# Side-chain replacements in a minibinder against a Dermacentor sorcin-like protein

The starting design is a helical, 73-residue minibinder that rests its first, third and fourth helices against a sorcin-like protein from Dermacentor.

Target sequence: MDALQMYKSLSQLNDWPTQRPISRLTAKFVLDYVLTSGISDDVELVSLAYRAIECWASVFQHFDPEDQGFIPSDVFHEALSASGYNVSKYYVRCLLRASERLGQVSFDNFVKACATTAKVHP

Starting binder: SEAMRNFIRKDLIGVVRKLAKLPGGDKKDAKRMIKIIRNKKISLSQVFRSMFKMAMKQGLVPEFHRLWRSPMN

Structure prediction before any mutation:
């Protein structure tokens, strides 16, 4: 399975907030994460990816109840913690620098950040 | 595909039942959530949001995340 196949499969299942599509780049990050599971079956890989994204989306929605499509950078660490990642403030600061724009983190960048964290923090 | 969505719905029911057995779990909440999961008019995203809210109420968010993202056996 390659990143384009993952992107297309997730897009067919995509029921996330309508103004927050997952980019092809984010689909590559999610694929790289789920491949660490050792799963070889494409259906199982897509199932794991979809479930992971839906969990992350549920956290994002909690911090974005008005469905603006962004969360403030100052809640980013709390959002990662709510997603189940116990990471240092230093790690969060570095990850936020790559994830934020103008003091906000988009859904797509949040998912990419969670996939990055999940891959390196099992 | 509809087959993939049905596969995921079966997994969600399993997760709800496992959460109900944990300290802090609630069997009434689990039964209510299973009815929601079985209602195909409710999107999977809405189901996940409802399950997350249930896990937050029960203090079981870490357990919820562990159960959701586990590989299928």
């Amino acid at each position: 399975m390659d990143a384009l196949q993952m992107y297309k499969s997730l897009s067919q299942l995509n029921d996330w907030p309508t103004q927050r599509p997952i980019s092809r780049l984010t689909a590559k990050f999610v694929l790289d994460y789920v491949l660490t599971s050792g799963i070889s079956d494409d259906v199982e890989l897509v199932s794991l990816a979809y479930r992971a994204i839906e969990c992350w989306a549920s956290v994002f929605q909690h911090f974005d109840p008005e469905d603006q499509g962004f969360i403030p950078s100052d809640v980013f660490h709390e959002a990662l913690s709510a997603s189940g990642y116990n990471v240092s403030k230093y790690y969060v600061r570095c990850l936020l620098r790559a994830s934020e724009r103008l003091g906000q983190v988009s859904f797509d960048n949040f998912v990419k950040a969670c996939a990055t964290t999940a891959k390196v923090h099992p | 595909s509809e087959a993939m969505r049905n596969f995921i719905r079966k997994d969600l029911i399993g997760v709800v039942r496992k959460l109900a057995k944990l300290p802090g779990g609630d069997k009434k909440d689990a039964k209510r959530m299973i009815k929601i999961i079985r209602n195909k008019k409710i999107s999977l995203s809405q189901v996940f949001r409802s399950m997350f809210k249930m896990a937050m109420k029960q203090g079981l968010v870490p357990e919820f995340h562990r159960l959701w993202r586990s590989p299928m056996n």

In binder helix 1, M4 sits among target L13, V43, V46 and S47, while D11 forms a salt bridge with target R51. Helix 3 lays L44, F48 and F52 along target Y50, E54 and S58, and helix 4 brings H65, W68 and R69 to the surface around target A52 and C55.

All structures and binding effects described here are computed, not measured. Each variant is made from the best design so far, called the parent, and compared with it. Residues belong to the binder unless marked as the target's.

## I8R/S43N

With I8R/S43N, the modelled interface deteriorates. In the parent, I8 rests against target Y50 and loop residue S43 grazes target D15. The variant cannot be placed reliably. Trading a hydrophobic contact for a charge may be responsible, but neither replacement is tested alone.

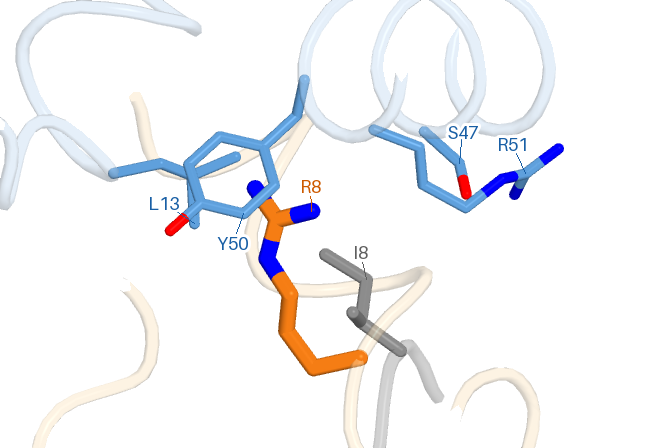
I8R overlaid on the parent's pose near target L13, S47, Y50 and R51, with the old side chain gray, the new one orange and target residues blue. Here and below, any dashes link polar atoms that lie close in one sampled model; the description keeps to bonds found in a majority of the models.

## M4R

M4R makes the design less likely to bind, by the model. Methionine fits against the largely nonpolar patch of target L13, V43, V46 and S47, whereas arginine yields no dependable pose. The patch probably accommodates a charge poorly, and M4 stays.

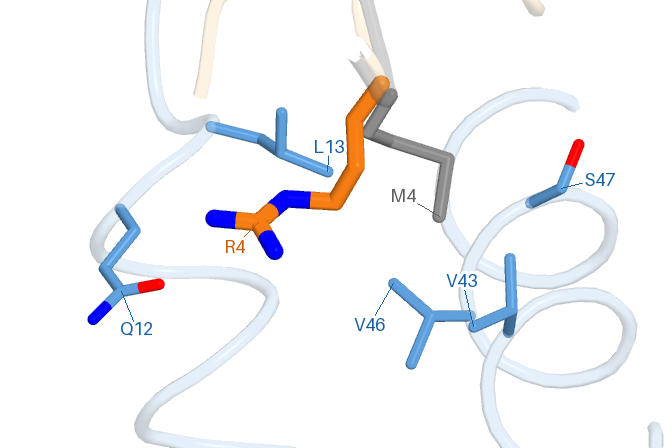
M4R overlaid on the parent's pose, with target L13, V43, V46 and S47.

## R49Y

The predicted effect of R49Y is strongly positive. In helix 3, arginine only brushes target P17 and Q61. Tyrosine lies against target S58, Q61 and H62, and its backbone hydrogen-bonds to that serine. The ring plausibly covers an underused surface, although contacts also shift around helix 4 and the tail. This variant becomes the parent.

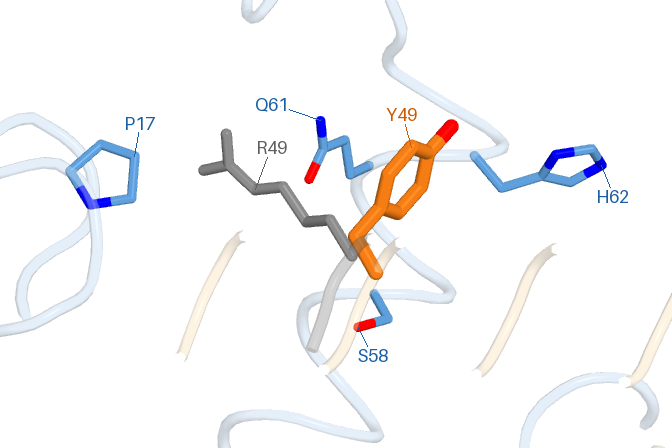
R49Y beside target P17, S58, Q61 and H62.

## R69M

The modelled interaction gets weaker with R69M. From helix 4, arginine hydrogen-bonds to target Y85 and the backbone of target S83, while methionine contacts only target A52. That small nonpolar contact apparently fails to repay the lost bonds, and helix 1 also loses some packing. The parent is retained.

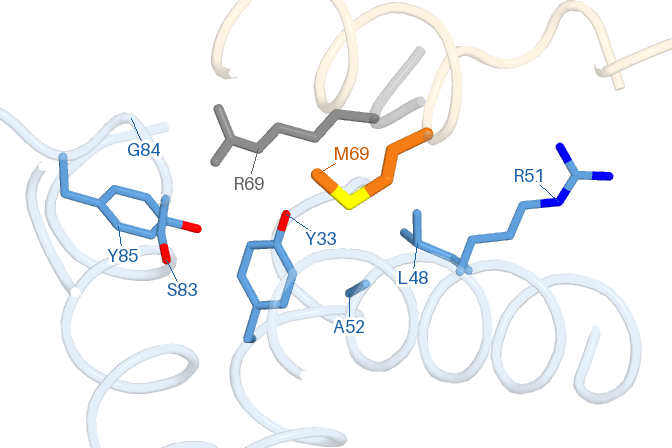
R69M among target Y33, A52, S83 and Y85.

## L44G

L44G is expected to hurt severely. In helix 3, leucine leans on target Y50 and makes a backbone hydrogen bond to target D15. Glycine keeps neither interaction and merely skims the surface. Removing the side chain probably leaves a gap and may loosen the helix, so L44 remains.

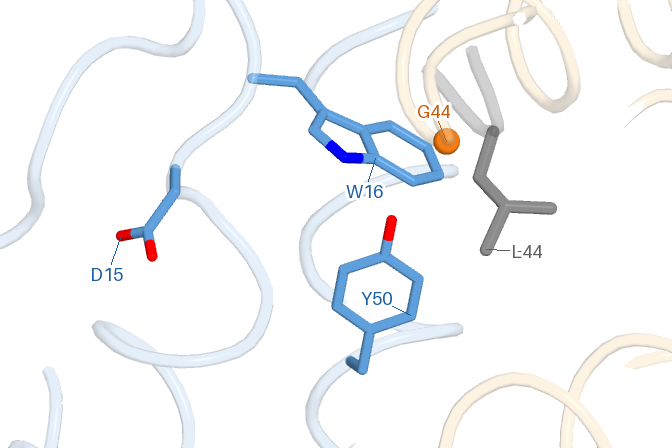
L44G beside target D15, W16 and Y50.

## D11Q/W68A

The modelled interface improves with D11Q/W68A. In this parent D11 scarcely reaches target R51, whereas the longer glutamine hydrogen-bonds to target S47 and R51. Alanine gives up tryptophan's packing against target R51, A52 and C55 but keeps the backbone hydrogen bond. R69 now contacts target A52 and C55, suggesting that room has opened. The benefit cannot be assigned to either replacement alone, and both are carried forward.

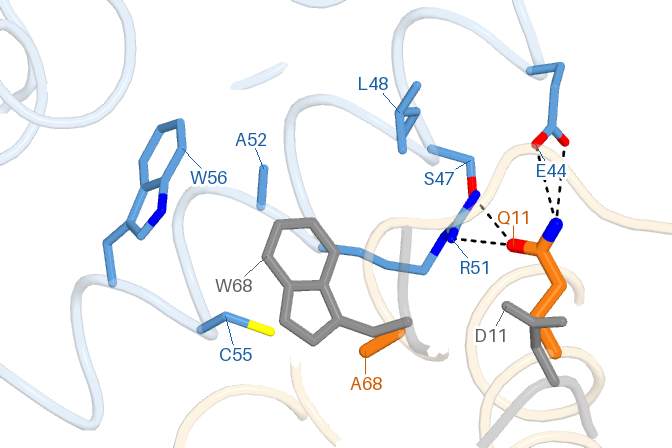
W68A and D11Q with target S47, R51, A52 and C55.

## M4K

By the model, M4K leaves the design far less likely to bind. No reliable pose emerges once lysine replaces the methionine lying against target L13, V43, V46 and S47. As with arginine, the likely difficulty is a charge on a hydrophobic surface. The parent keeps M4.

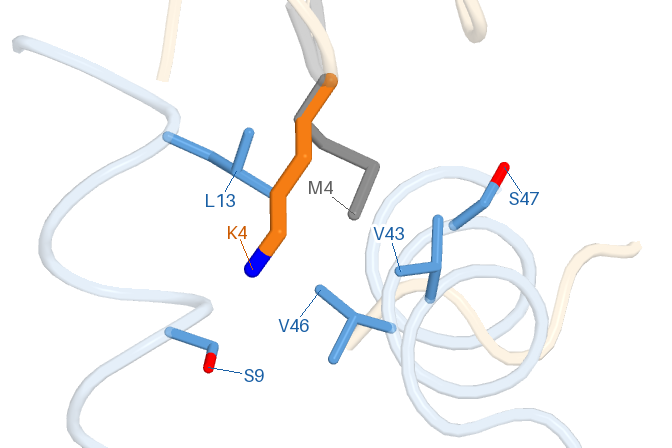
M4K overlaid on the parent's pose, with target L13, V43, V46 and S47.

## Y49R

The reversal Y49R leaves predicted binding about the same. Tyrosine's packing against target S58 and Q61 gives way to a glancing contact with the latter. The contacts do not explain why the ring matters less now, though its value may depend on the rest of the interface. Y49 is kept.

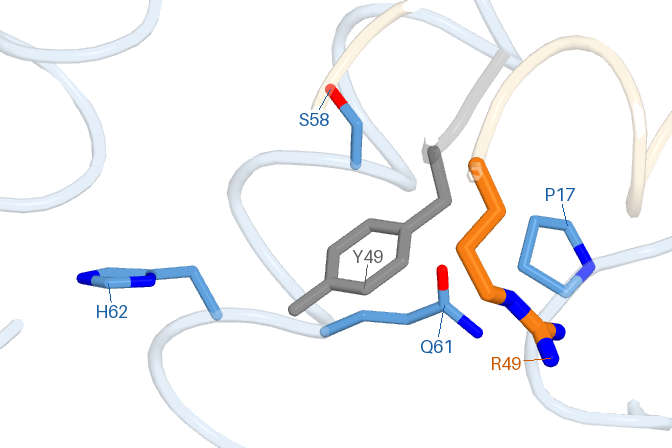
Y49R beside target P17, S58, Q61 and H62.

## R69M on the D11Q/W68A parent

On this parent, R69M is expected to help. Arginine's hydrogen bonds to target S83 and Y85 are again lost, but methionine now nestles among target Y33, A52, C55 and W56, a hydrophobic pocket suited to its flexible side chain. A reasonable inference is that bulky W68 obstructs this pocket in the earlier parent, although position 11 also differs. M69 joins the parent.

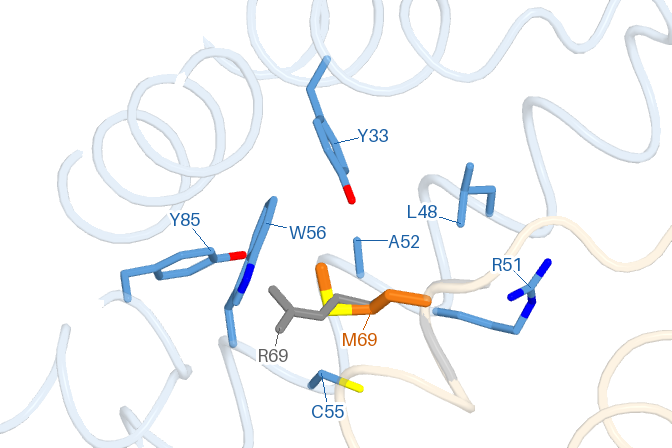
R69M among target Y33, A52, C55, W56 and Y85.

## S70E

The predicted effect of S70E is neutral. Both residues at this loop position hydrogen-bond to target R51 through the binder's backbone, which presumably makes the side chain unimportant. The parent stands.

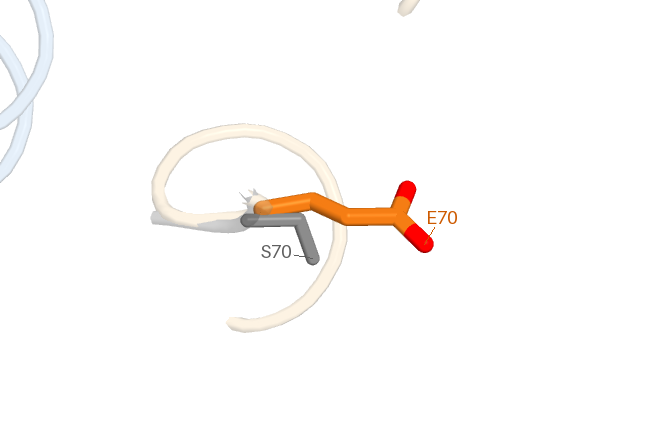
S70E, with no target residue close enough to be drawn.

## M4L/Y49R

Together, M4L/Y49R weaken the modelled interaction. Leucine keeps contact with target L13 and V46 and adds target S47, but both it and F7 lose target V43. Arginine hydrogen-bonds to target Q61 while giving up target S58. The earlier neutral result for Y49R casts suspicion on M4L, but it comes from a different parent. Neither replacement is kept.

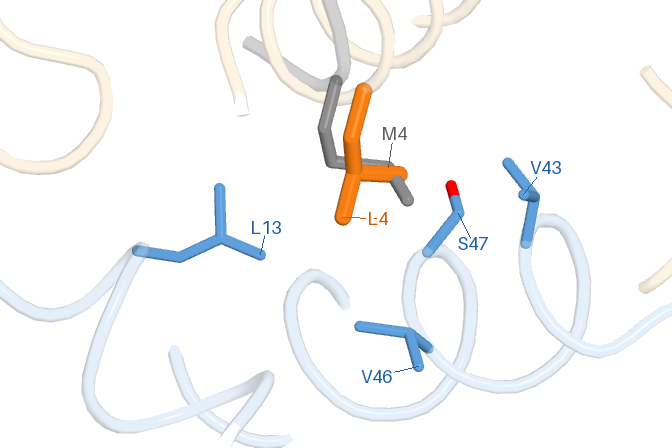
M4L among target L13, V43, V46 and S47.

## F7M

F7M makes no appreciable difference to predicted binding. In helix 1, phenylalanine touches target V43 and S47, and methionine retains only the valine. Another nonpolar side chain seems adequate here, and F7 stays.

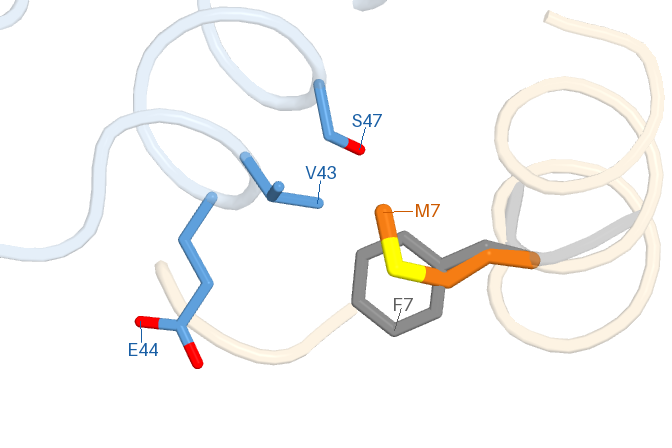
F7M beside target V43, E44 and S47.

## M56F

With M56F, the design is about as likely to bind, by the model. Either side chain reaches from helix 3 to target H62, so the ring appears to add little. The parent is unchanged.

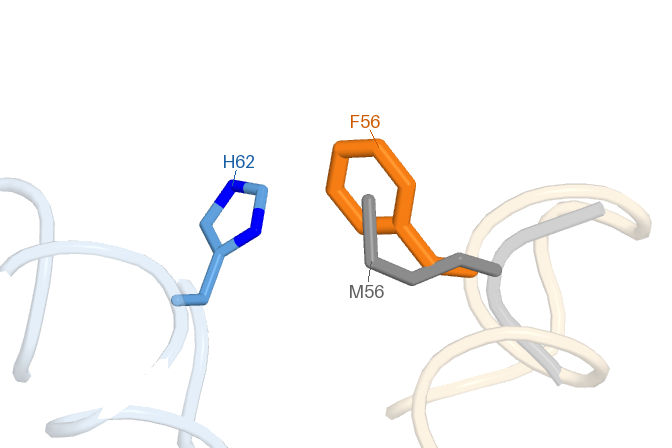
M56F beside target H62.

## S1A/L44F

S1A/L44F has a negative predicted effect. Position 1 stays at the fringe of target Q12 and L13, while phenylalanine preserves leucine's contacts with target D15 and Y50. These contacts do not account for the decline. The larger ring may fit less well, but its effect is not isolated, and the pair is dropped.

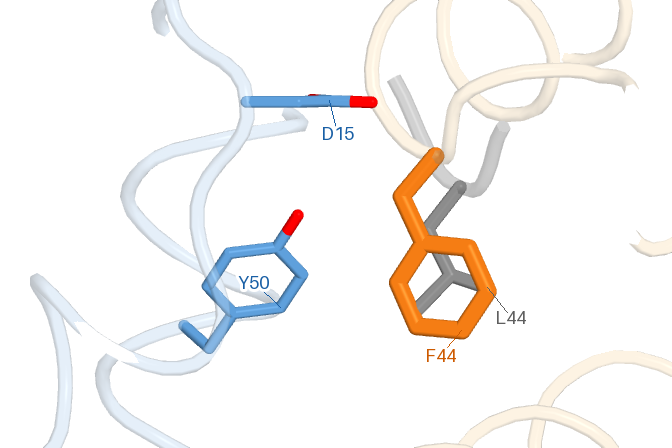
L44F beside target D15 and Y50.

## Y49Q/N73T

The modelled interaction holds steady with Y49Q/N73T. Glutamine only grazes target S58 and Q61, losing tyrosine's packing and backbone hydrogen bond, and terminal position 73 has no lasting contact either way. Tyrosine again appears dispensable in a later parent, though neither replacement is adopted.

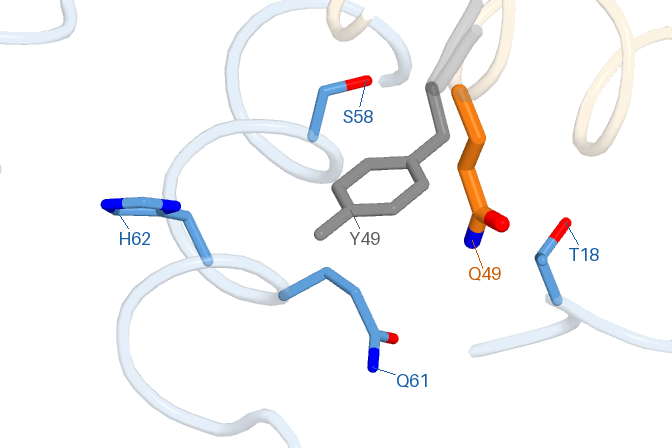
Y49Q beside target T18, S58, Q61 and H62.

## F7L/A68L

F7L/A68L is expected neither to help nor to hurt. L7 largely loses phenylalanine's hold on target V43 and S47. L68 keeps the backbone bond to target R51 and gains contact with target C55, which F48 and F64 lose. Gains and losses may cancel, and the parent is retained.

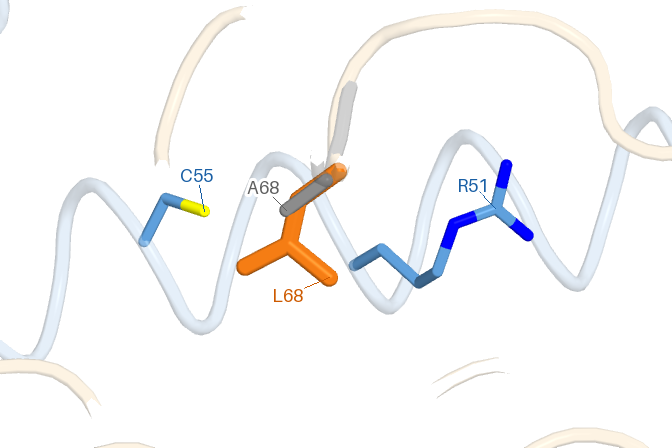
A68L beside target R51 and C55.

## N73R

Predicted binding is essentially unchanged by N73R. Neither residue settles against the target, consistent with a mobile chain end, and N73 remains.

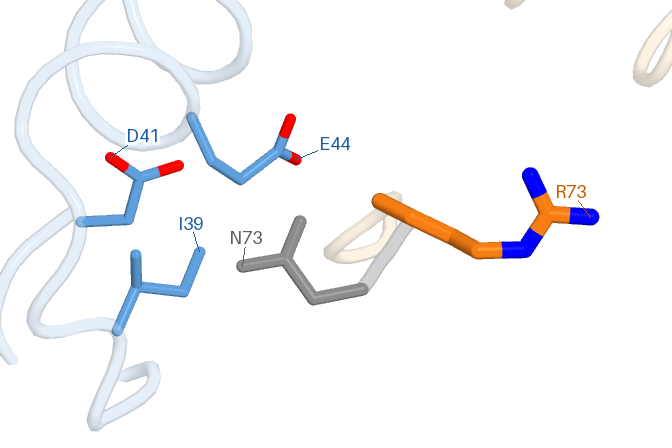
N73R with target I39, D41 and E44.

## The best design: D11Q/R49Y/W68A/R69M

The best design of the series carries D11Q/R49Y/W68A/R69M. Its interface is predicted with confidence, and by the model it is far more likely to bind than the starting design.

Final binder: SEAMRNFIRKQLIGVVRKLAKLPGGDKKDAKRMIKIIRNKKISLSQVFYSMFKMAMKQGLVPEFHRLAMSPMN

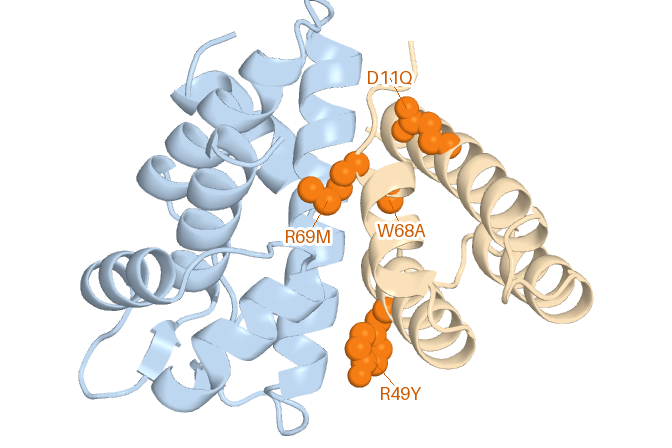
The final complex, with the target pale blue, the binder pale orange and the side chains of D11Q/R49Y/W68A/R69M as orange spheres.

## What the predictions favor for this target

The predictions favor nonpolar anchors on three helices: methionine at binder position 4 against target L13, V43 and V46, leucine at 44 against target Y50, and methionine at 69 among target Y33, A52, C55 and W56. The last is favored alongside alanine at 68 and glutamine at 11, which hydrogen-bonds to target E44, S47 and R51 in the final model. I8, F48, F52 and H65 add further packing, though none is varied alone.

Tyrosine at 49, facing target S58 and Q61, brings a large predicted gain in the starting design but is replaceable in later parents. Positions 7 and 56 accept the other nonpolar residues tried, and 70 and 73 tolerate a charge.

The models argue against a positive charge at 4, glycine at 44, and methionine at 69 while D11 and W68 remain. Arginine at 8, leucine at 4 and phenylalanine at 44 also warrant caution, although the evidence against each comes only from paired replacements.